Biochemist: The target is the phosphohistidine phosphatase SixA from Oleiharenicola lentus.

Target sequence: MRRMTIYLIRHAHAVEGDDDARRPLSDKGRRQIRAMAKFLRRSGRLKTREFWHSPLERAKNTAALLAGDMELDAKLSEVAGVEPYANPATMAAKLKSIRRSVAVVGHEPHLSALATLLILGRAEHPVLVLKKGAVAALERKDGRWALRWQVSPKEIA

Starting minibinder: MENMTVEELIKEIKETLEKVKKGEYKPGGLMLWLFYLAWSKIDENTEEGKKQKKELLKYLREYDKYI

The predicted pose of the binder on its target:
């Protein structure tokens, strides 16, 4: 019986700006990542060194800083299909086809729709909402997906 | 809500966002679903659709301050 866990990560707090794609992480966002990295490192709950992130700067920087603060020798990959308004079916198909754990760093409303699609087979009526800097672990077993846990920076601060 | 037009969904998003700003509505999954649903119905190849995308992005950025 084969189990696999993937991790959905919402980018941390970002600075306001006119160029949405280039909005950088704020000081608050960097503190959120540091807190999450410390928790995940101590708990051992995040069991992957492979991070897929959206092309938006805040997601890329969240992936890089989280992996760095966790002292992971991580592989970071920019991927399509995880932008805020991306069709969740695209990333869901990729996640259903892989046989390894990955962390996906993205955005709302996409992450909620993606998680719901994986768990229920449809994207409507979200089963979870991710706060900024939150990590949700979804386990696949026998072709079925379930939420195992979710933590956010506020809950561990 | 699946039967609502893009225009109706955007109106609902705008009205609910005003309630969120006043503290009269707790931010949550329903708002995120409305954003996703509205976006999925937009024909981005039309001038109307391009305007609707811009409006939704504006509202999402504003809503993001509360989540």
């Amino acid at each position: 019986m084969r189990r696999m866990t993937i991790y959905l990560i919402r980018h941390a707090h970002a600075v306001e700006g006119d160029d949405d794609a280039r909005r950088p992480l704020s000081d608050k966002g960097r503190r959120q990542i540091r807190a999450m990295a410390k928790f995940l490192r101590r708990s051992g709950r995040l069991k992957t060194r492979e991070f897929w992130h959206s092309p938006l700067e805040r997601a890329k920087n969240t992936a890089a800083l989280l992996a760095g603060d966790m002292e992971l020798d991580a592989k970071l990959s920019e991927v399509a299909g995880v932008e805020p308004y991306a069709n969740p079916a695209t990333m869901a198909a990729k996640l259903k086809s892989i046989r390894r754990s990955v962390a996906v760093v993205g955005h709302e409303p996409h992450l909620s729709a993606l998680a719901t699609l994986l768990i229920l087979g449809r994207a409507e009526h979200p089963v979870l909402v991710l706060k900024k800097g939150a990590v949700a672990a979804l386990e696949r077993k026998d072709g079925r997906w379930a939420l195992r846990w979710q933590v956010s920076p506020k809950e561990i601060a | 809500m699946e039967n609502m037009t893009v225009e109706e969904l955007i109106k609902e998003i705008k009205e609910t966002l005003e309630k969120v700003k006043k503290g009269e509505y707790k931010p949550g999954g329903l708002m995120l679903w409305l954003f996703y649903l509205a976006w999925s119905k937009i024909d981005e190849n039309t001038e109307e659709g391009k305007k609707q995308k811009k409006e939704l992005l504006k509202y999402l950025r504003e809503y993001d301050k509360y989540i």

All structures and binding outcomes here are computed predictions, not assay measurements.

How does a candidate with the binder substitutions L32E and L56Y fare?

Structural biologist: It scores below the starting design, our reference. Leucines in helices 2 and 3 give way to a charge and a bulky ring, but neither design docks convincingly, so contacts cannot explain the drop.

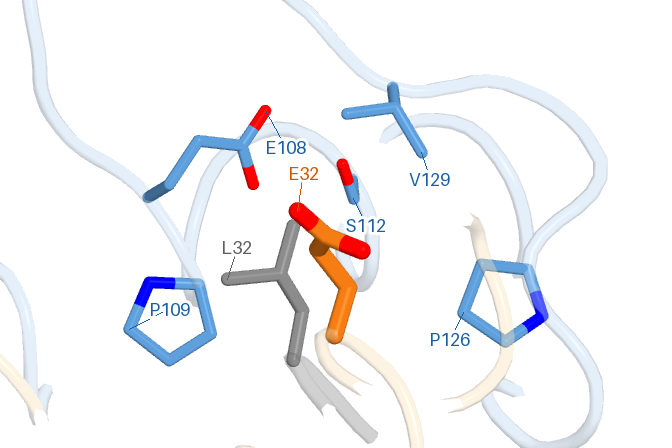
L32E near target E108, P109 and V129, with the old side chain gray, the new one orange and target residues blue. Dashes in these pictures mark polar contacts in a single prediction; only those that persist from model to model count as bonds in the text.

Biochemist: What about L32T with R61I?

Structural biologist: That underperforms in silico. Binder position 32 becomes smaller and more polar, and 61 loses its charge. With the placement still uncertain, either could be responsible.

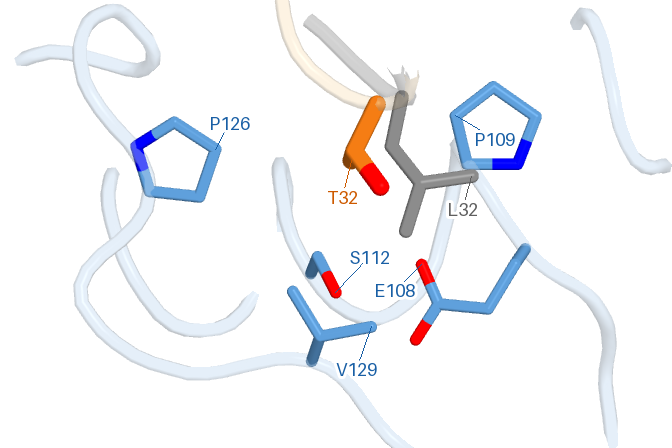
L32T near target E108, P109 and V129.

Biochemist: And K65H, in helix 3?

Structural biologist: It scores about level with the reference. Trading lysine for a mostly neutral ring leaves the binding mode unresolved.

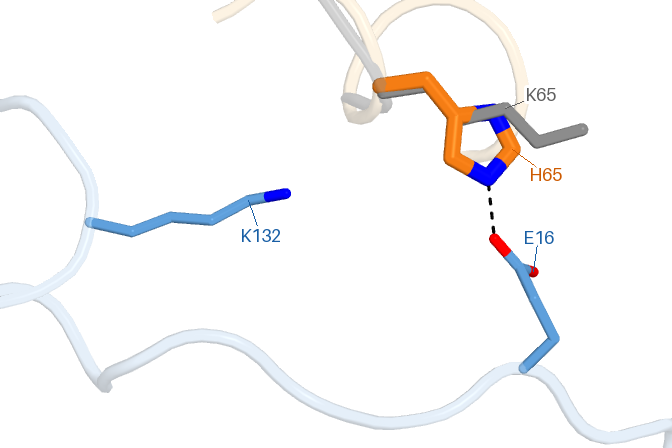
K65H beside target E16 and K132.

Biochemist: What does L56V do?

Structural biologist: The result hardly moves. The side chain is shorter but still hydrophobic, and no dependable interface emerges.

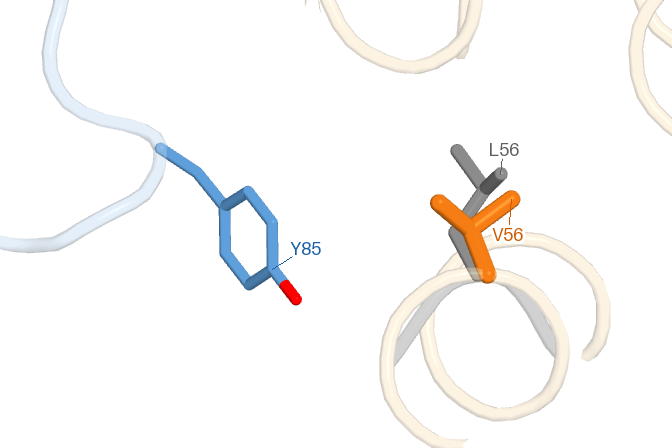
L56V beside target Y85.

Biochemist: Suppose helix 2 takes W33K and W39L?

Structural biologist: The candidate roughly ties the reference. Without a reliable docking position, that says little about either tryptophan's value in a formed interface.

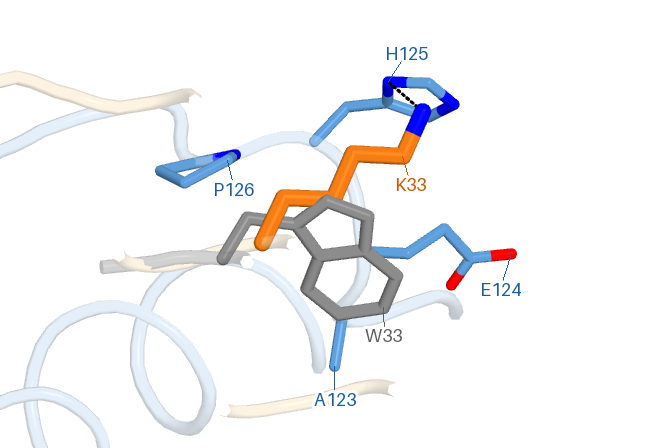
W33K near target A123, E124, H125 and P126.

Biochemist: How about G28S?

Structural biologist: It performs much the same. Serine generally restricts a loop more than glycine, but the binder's placement stays uncertain.

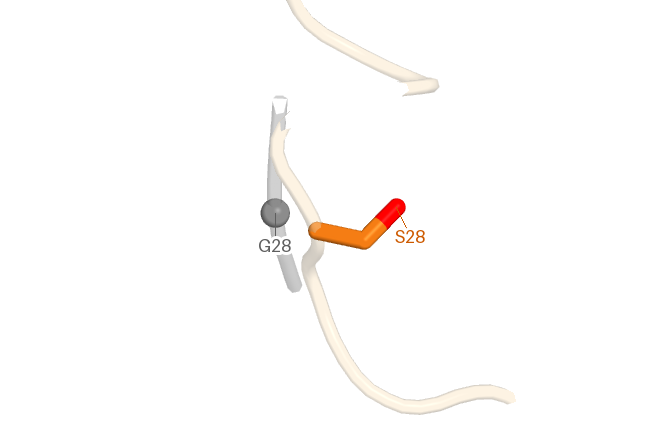
G28S, with no target residue near enough to draw.

Biochemist: And K65A?

Structural biologist: It scores on a par with the start, which remains the reference. Trimming away the charged side chain does not settle the docking.

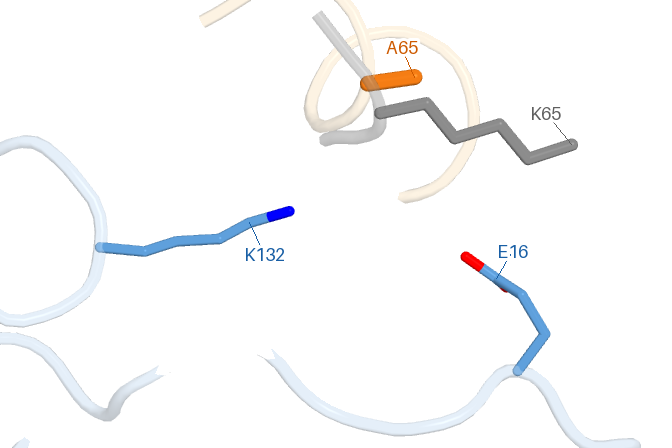
K65A beside target E16 and K132.

Biochemist: What happens with L60F?

Structural biologist: It scores far above the reference and replaces it. The binder now has a defined position, with F60 in helix 3 resting against target E108 and P109. In this background, the broad ring may provide an anchor against the proline and the glutamate's carbon stem.

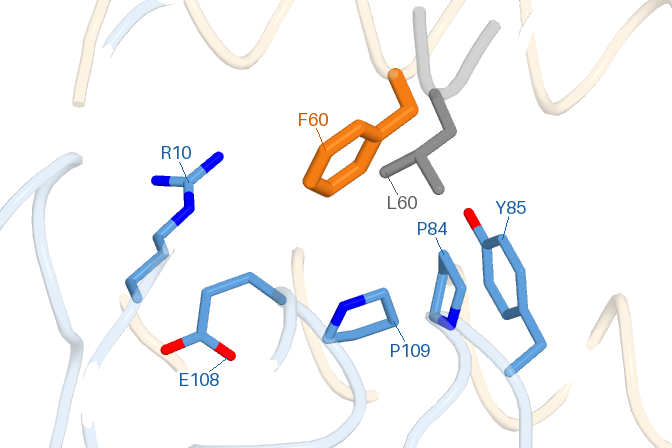
L60F among target P84, Y85, E108 and P109.

Biochemist: What if we add W33Y and Y36M?

Structural biologist: The pair outperforms the reference in silico, and both carry forward. Binder Y33 keeps the tryptophan's contacts with target A123, E124 and P126. Binder M36 retains target P88 and P109, leaves N87, and reaches Y85, H110 and A113. Flexible methionine may fit this patch better, though neither substitution is tested alone.

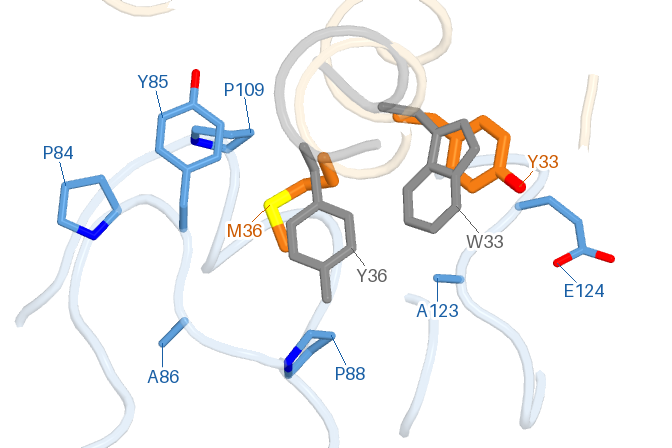
Y36M and W33Y near target Y85, P88, P109, A123 and E124.

Biochemist: What does reverting with F60L do here?

Structural biologist: It scores far below the reference. Leucine touches target Y85 and P109 instead of E108 and P109. Binder M36 loses target H110, and binder I67 loses a backbone hydrogen bond to target K131. New contacts elsewhere with target Y85 and K132 apparently do not compensate, suggesting that the ring supports this particular arrangement.

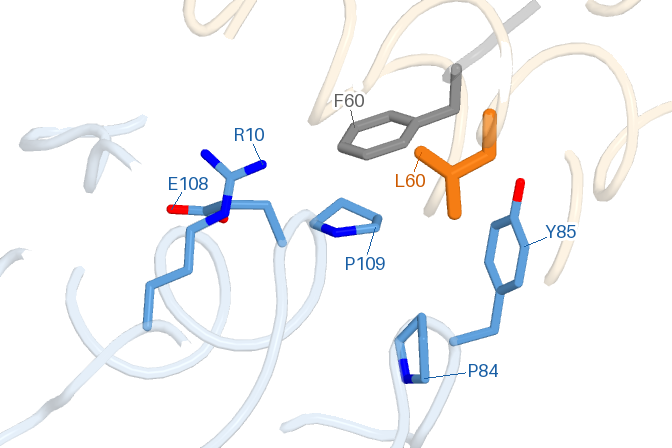
F60L among target P84, Y85, E108 and P109.

Biochemist: How does W39Y compare?

Structural biologist: It underperforms sharply in silico. The tyrosine keeps target Y85 and adds P109, while binder K53 also reaches Y85. However, binder F35 and M36 both lose target Y85, and M36 loses target H110 too. Tryptophan's larger ring may hold the neighboring packing together.

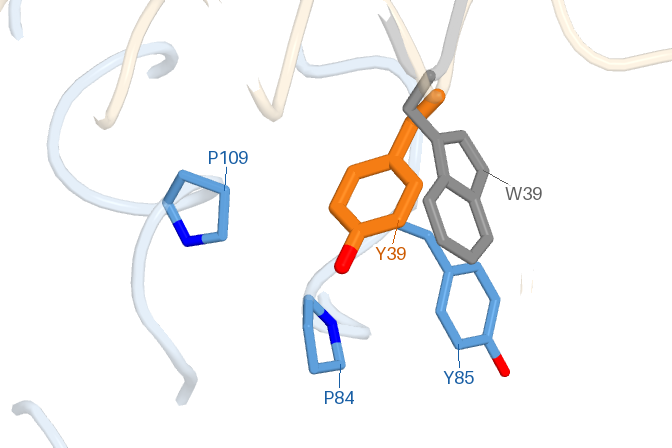
W39Y beside target P84, Y85 and P109.

Biochemist: And L32E together with I67L?

Structural biologist: That scores far below the reference, and the docking becomes uncertain. Binder L32 normally lies against target E108, P109 and V129, while I67 makes its backbone bond to target K131. A carboxylate probably suits this partly nonpolar, partly acidic patch poorly, although I67L may contribute.

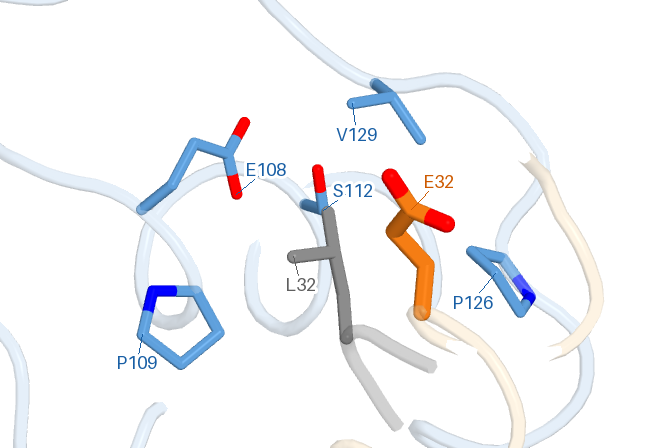
L32E near target E108, P109 and V129.

Biochemist: What comes of L56I?

Structural biologist: Essentially a tie, so leucine stays. Isoleucine sits against target Y85, which leucine only grazes, but the closer contact brings no clear predicted benefit.

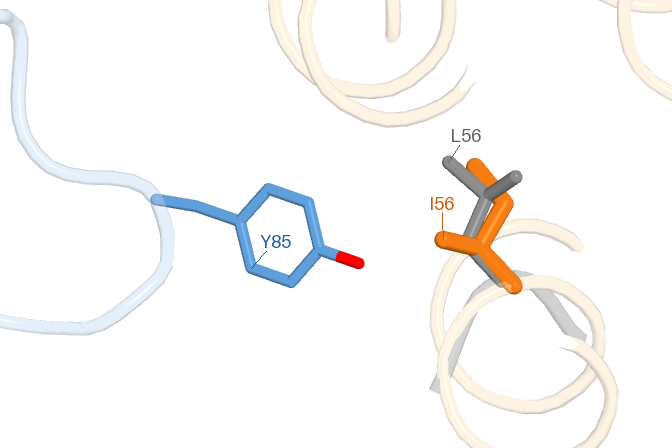
L56I beside target Y85.

Biochemist: How about combining V6A, F35L, L57K and F60L?

Structural biologist: This candidate scores above the reference, and all four are kept. Binder position 6 still lacks a consistent target partner, 35 still leans on target Y85, and 57 still only brushes it. Binder L60 gives up target E108 but covers P84, Y85 and P109.

Elsewhere, binder L30 and Y33 gain target H125, and binder L56 gains a backbone hydrogen bond to target Y85. A likely repulsion between binder E2 and target E124 disappears, as do contacts with target A123 and P88. Since F60L alone scores so poorly, its effect evidently depends on its companions. Perhaps the smaller L35 lets the helices reseat, but that is not isolated.

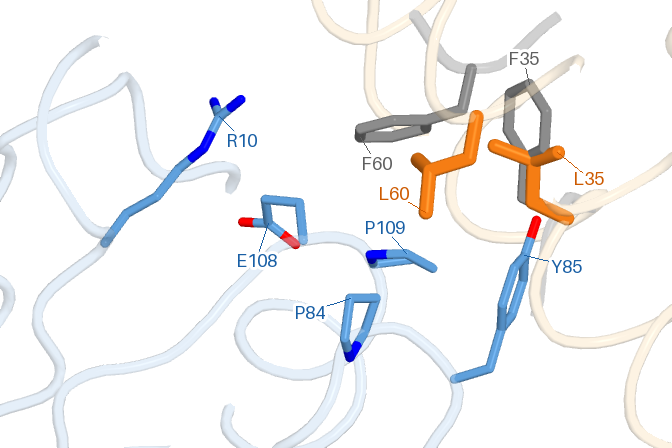
F60L and F35L among target P84, Y85, E108 and P109.

Biochemist: What about L30Q, L32H, L60R and R61Y?

Structural biologist: Together they underperform heavily in silico. Binder R61 forms salt bridges with target E16 and D20 and hydrogen-bonds to the G17 backbone, whereas tyrosine finds no lasting partner. Binder R60 loses target P84 and brings its charge near target R58, and binder H32 loses target V129. Binder Q30 does hydrogen-bond to target H125, but poorer charge pairing and packing plausibly outweigh that.

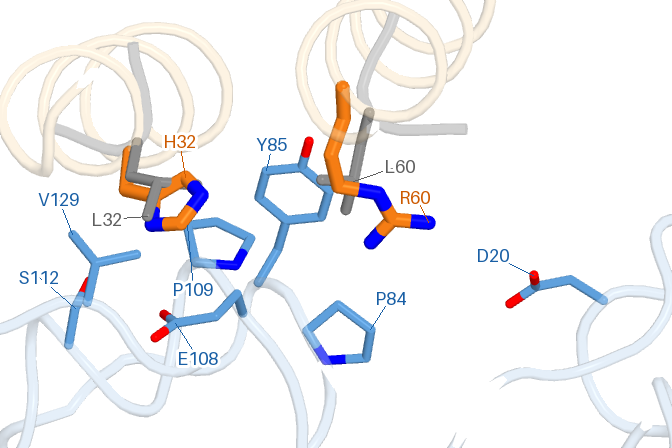
L60R and L32H near target P84, Y85, E108, P109 and V129.

Biochemist: And Y33S, K57V, R61K and D64A?

Structural biologist: They score far below the reference, with no trustworthy placement. Alanine cannot make binder D64's salt bridges to target R10 and K132, and serine lacks the ring that meets target E124 and H125. Lysine keeps R61's charge but may not reproduce its hydrogen bonds, while position 57 has little contact to lose. Several of these could contribute.

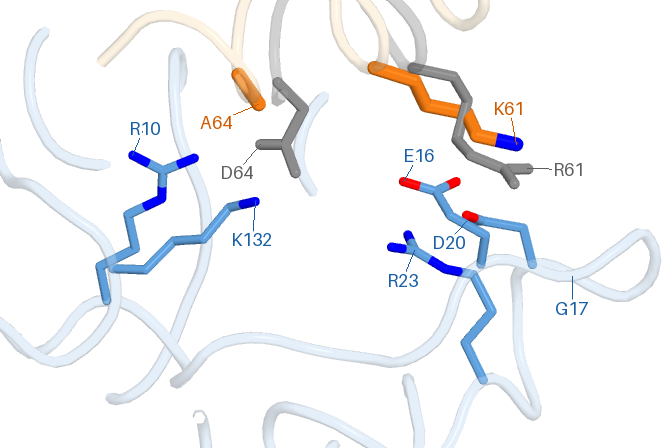
R61K and D64A near target R10, E16, D20 and K132.

Biochemist: Where do Y33I, L56H, R61Q and K65S land?

Structural biologist: Far below the reference. The binder shifts, and its positions 33, 61 and 65 make no sustained contact, although K65 only skims target E16 and K132 anyway. Binder H56 merely grazes target Y85, without the backbone bond, and binder L30 and L32 lose packing too. Neutral glutamine cannot replace R61's salt bridges, which may be part of the cause.

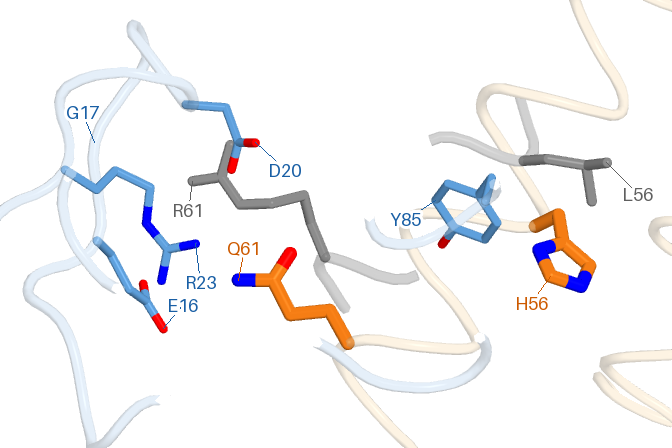
R61Q and L56H near target E16, D20, R23 and Y85.

Biochemist: How does L32Y with D64N do?

Structural biologist: It roughly matches the reference, which stays. Binder Y32 preserves packing with target E108, P109 and V129 and adds a hydrogen bond to target R10. Binder N64 loses the salt bridges but hydrogen-bonds to target R10 and keeps the backbone bond to target K132. Some packing against target H125, A113 and P84 goes, so gains and losses may cancel.

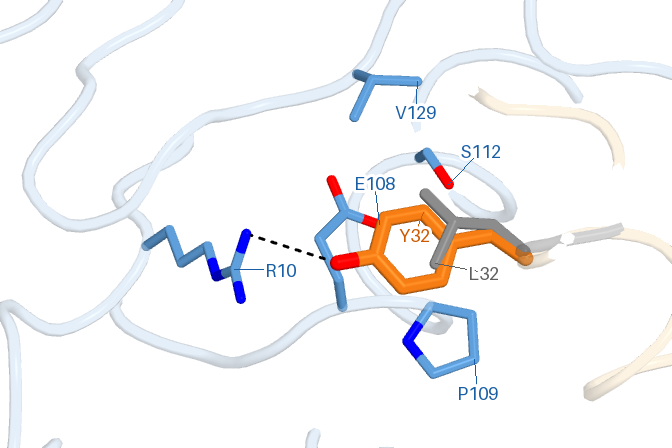
L32Y among target R10, E108, P109 and V129.

Biochemist: Which design is best overall?

Structural biologist: The one carrying V6A, W33Y, F35L, Y36M and L57K, with leucine restored at 60. It scores far above the start and has a confidently predicted interface.

Its sequence: MENMTAEELIKEIKETLEKVKKGEYKPGGLMLYLLMLAWSKIDENTEEGKKQKKELKKYLREYDKYI

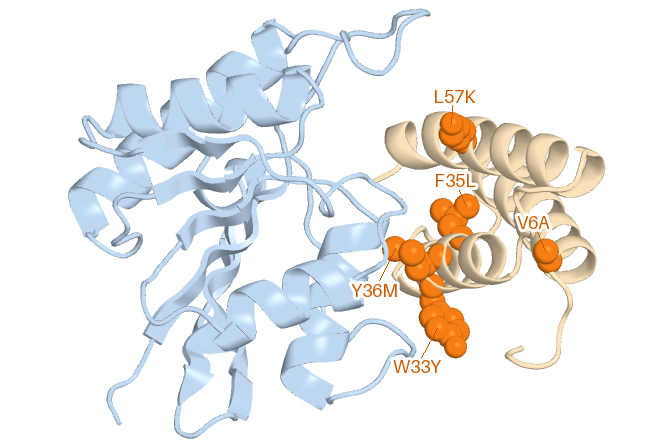
The whole final complex, with the target pale blue, the binder pale orange and side chains differing from the start as orange spheres.

Biochemist: So what does this target want from a binder?

Structural biologist: The predictions favor a hydrophobic face around target Y85 and P109, built from binder L32, L35, M36, W39, L56 and L60. Position 32 seems to need a sizeable nonpolar surface, with tyrosine tolerated alongside D64N. Position 56 accepts isoleucine, and the choice of phenylalanine or leucine at 60 depends on the rest of the binder.

Around that face, they favor an aromatic residue at binder position 33 against target E124 and H125, with binder L30 also meeting H125. Arginine at binder position 61 complements target E16 and D20, while aspartate, or possibly asparagine, at 64 suits target R10 and K132. Binder I67 also engages target R10.

They disfavor shrinking W39 to tyrosine. On the less direct evidence of combined substitutions, they also argue against glutamate at 32, arginine at 60, and removing the ring at 33, the arginine at 61 or the polar group at 64.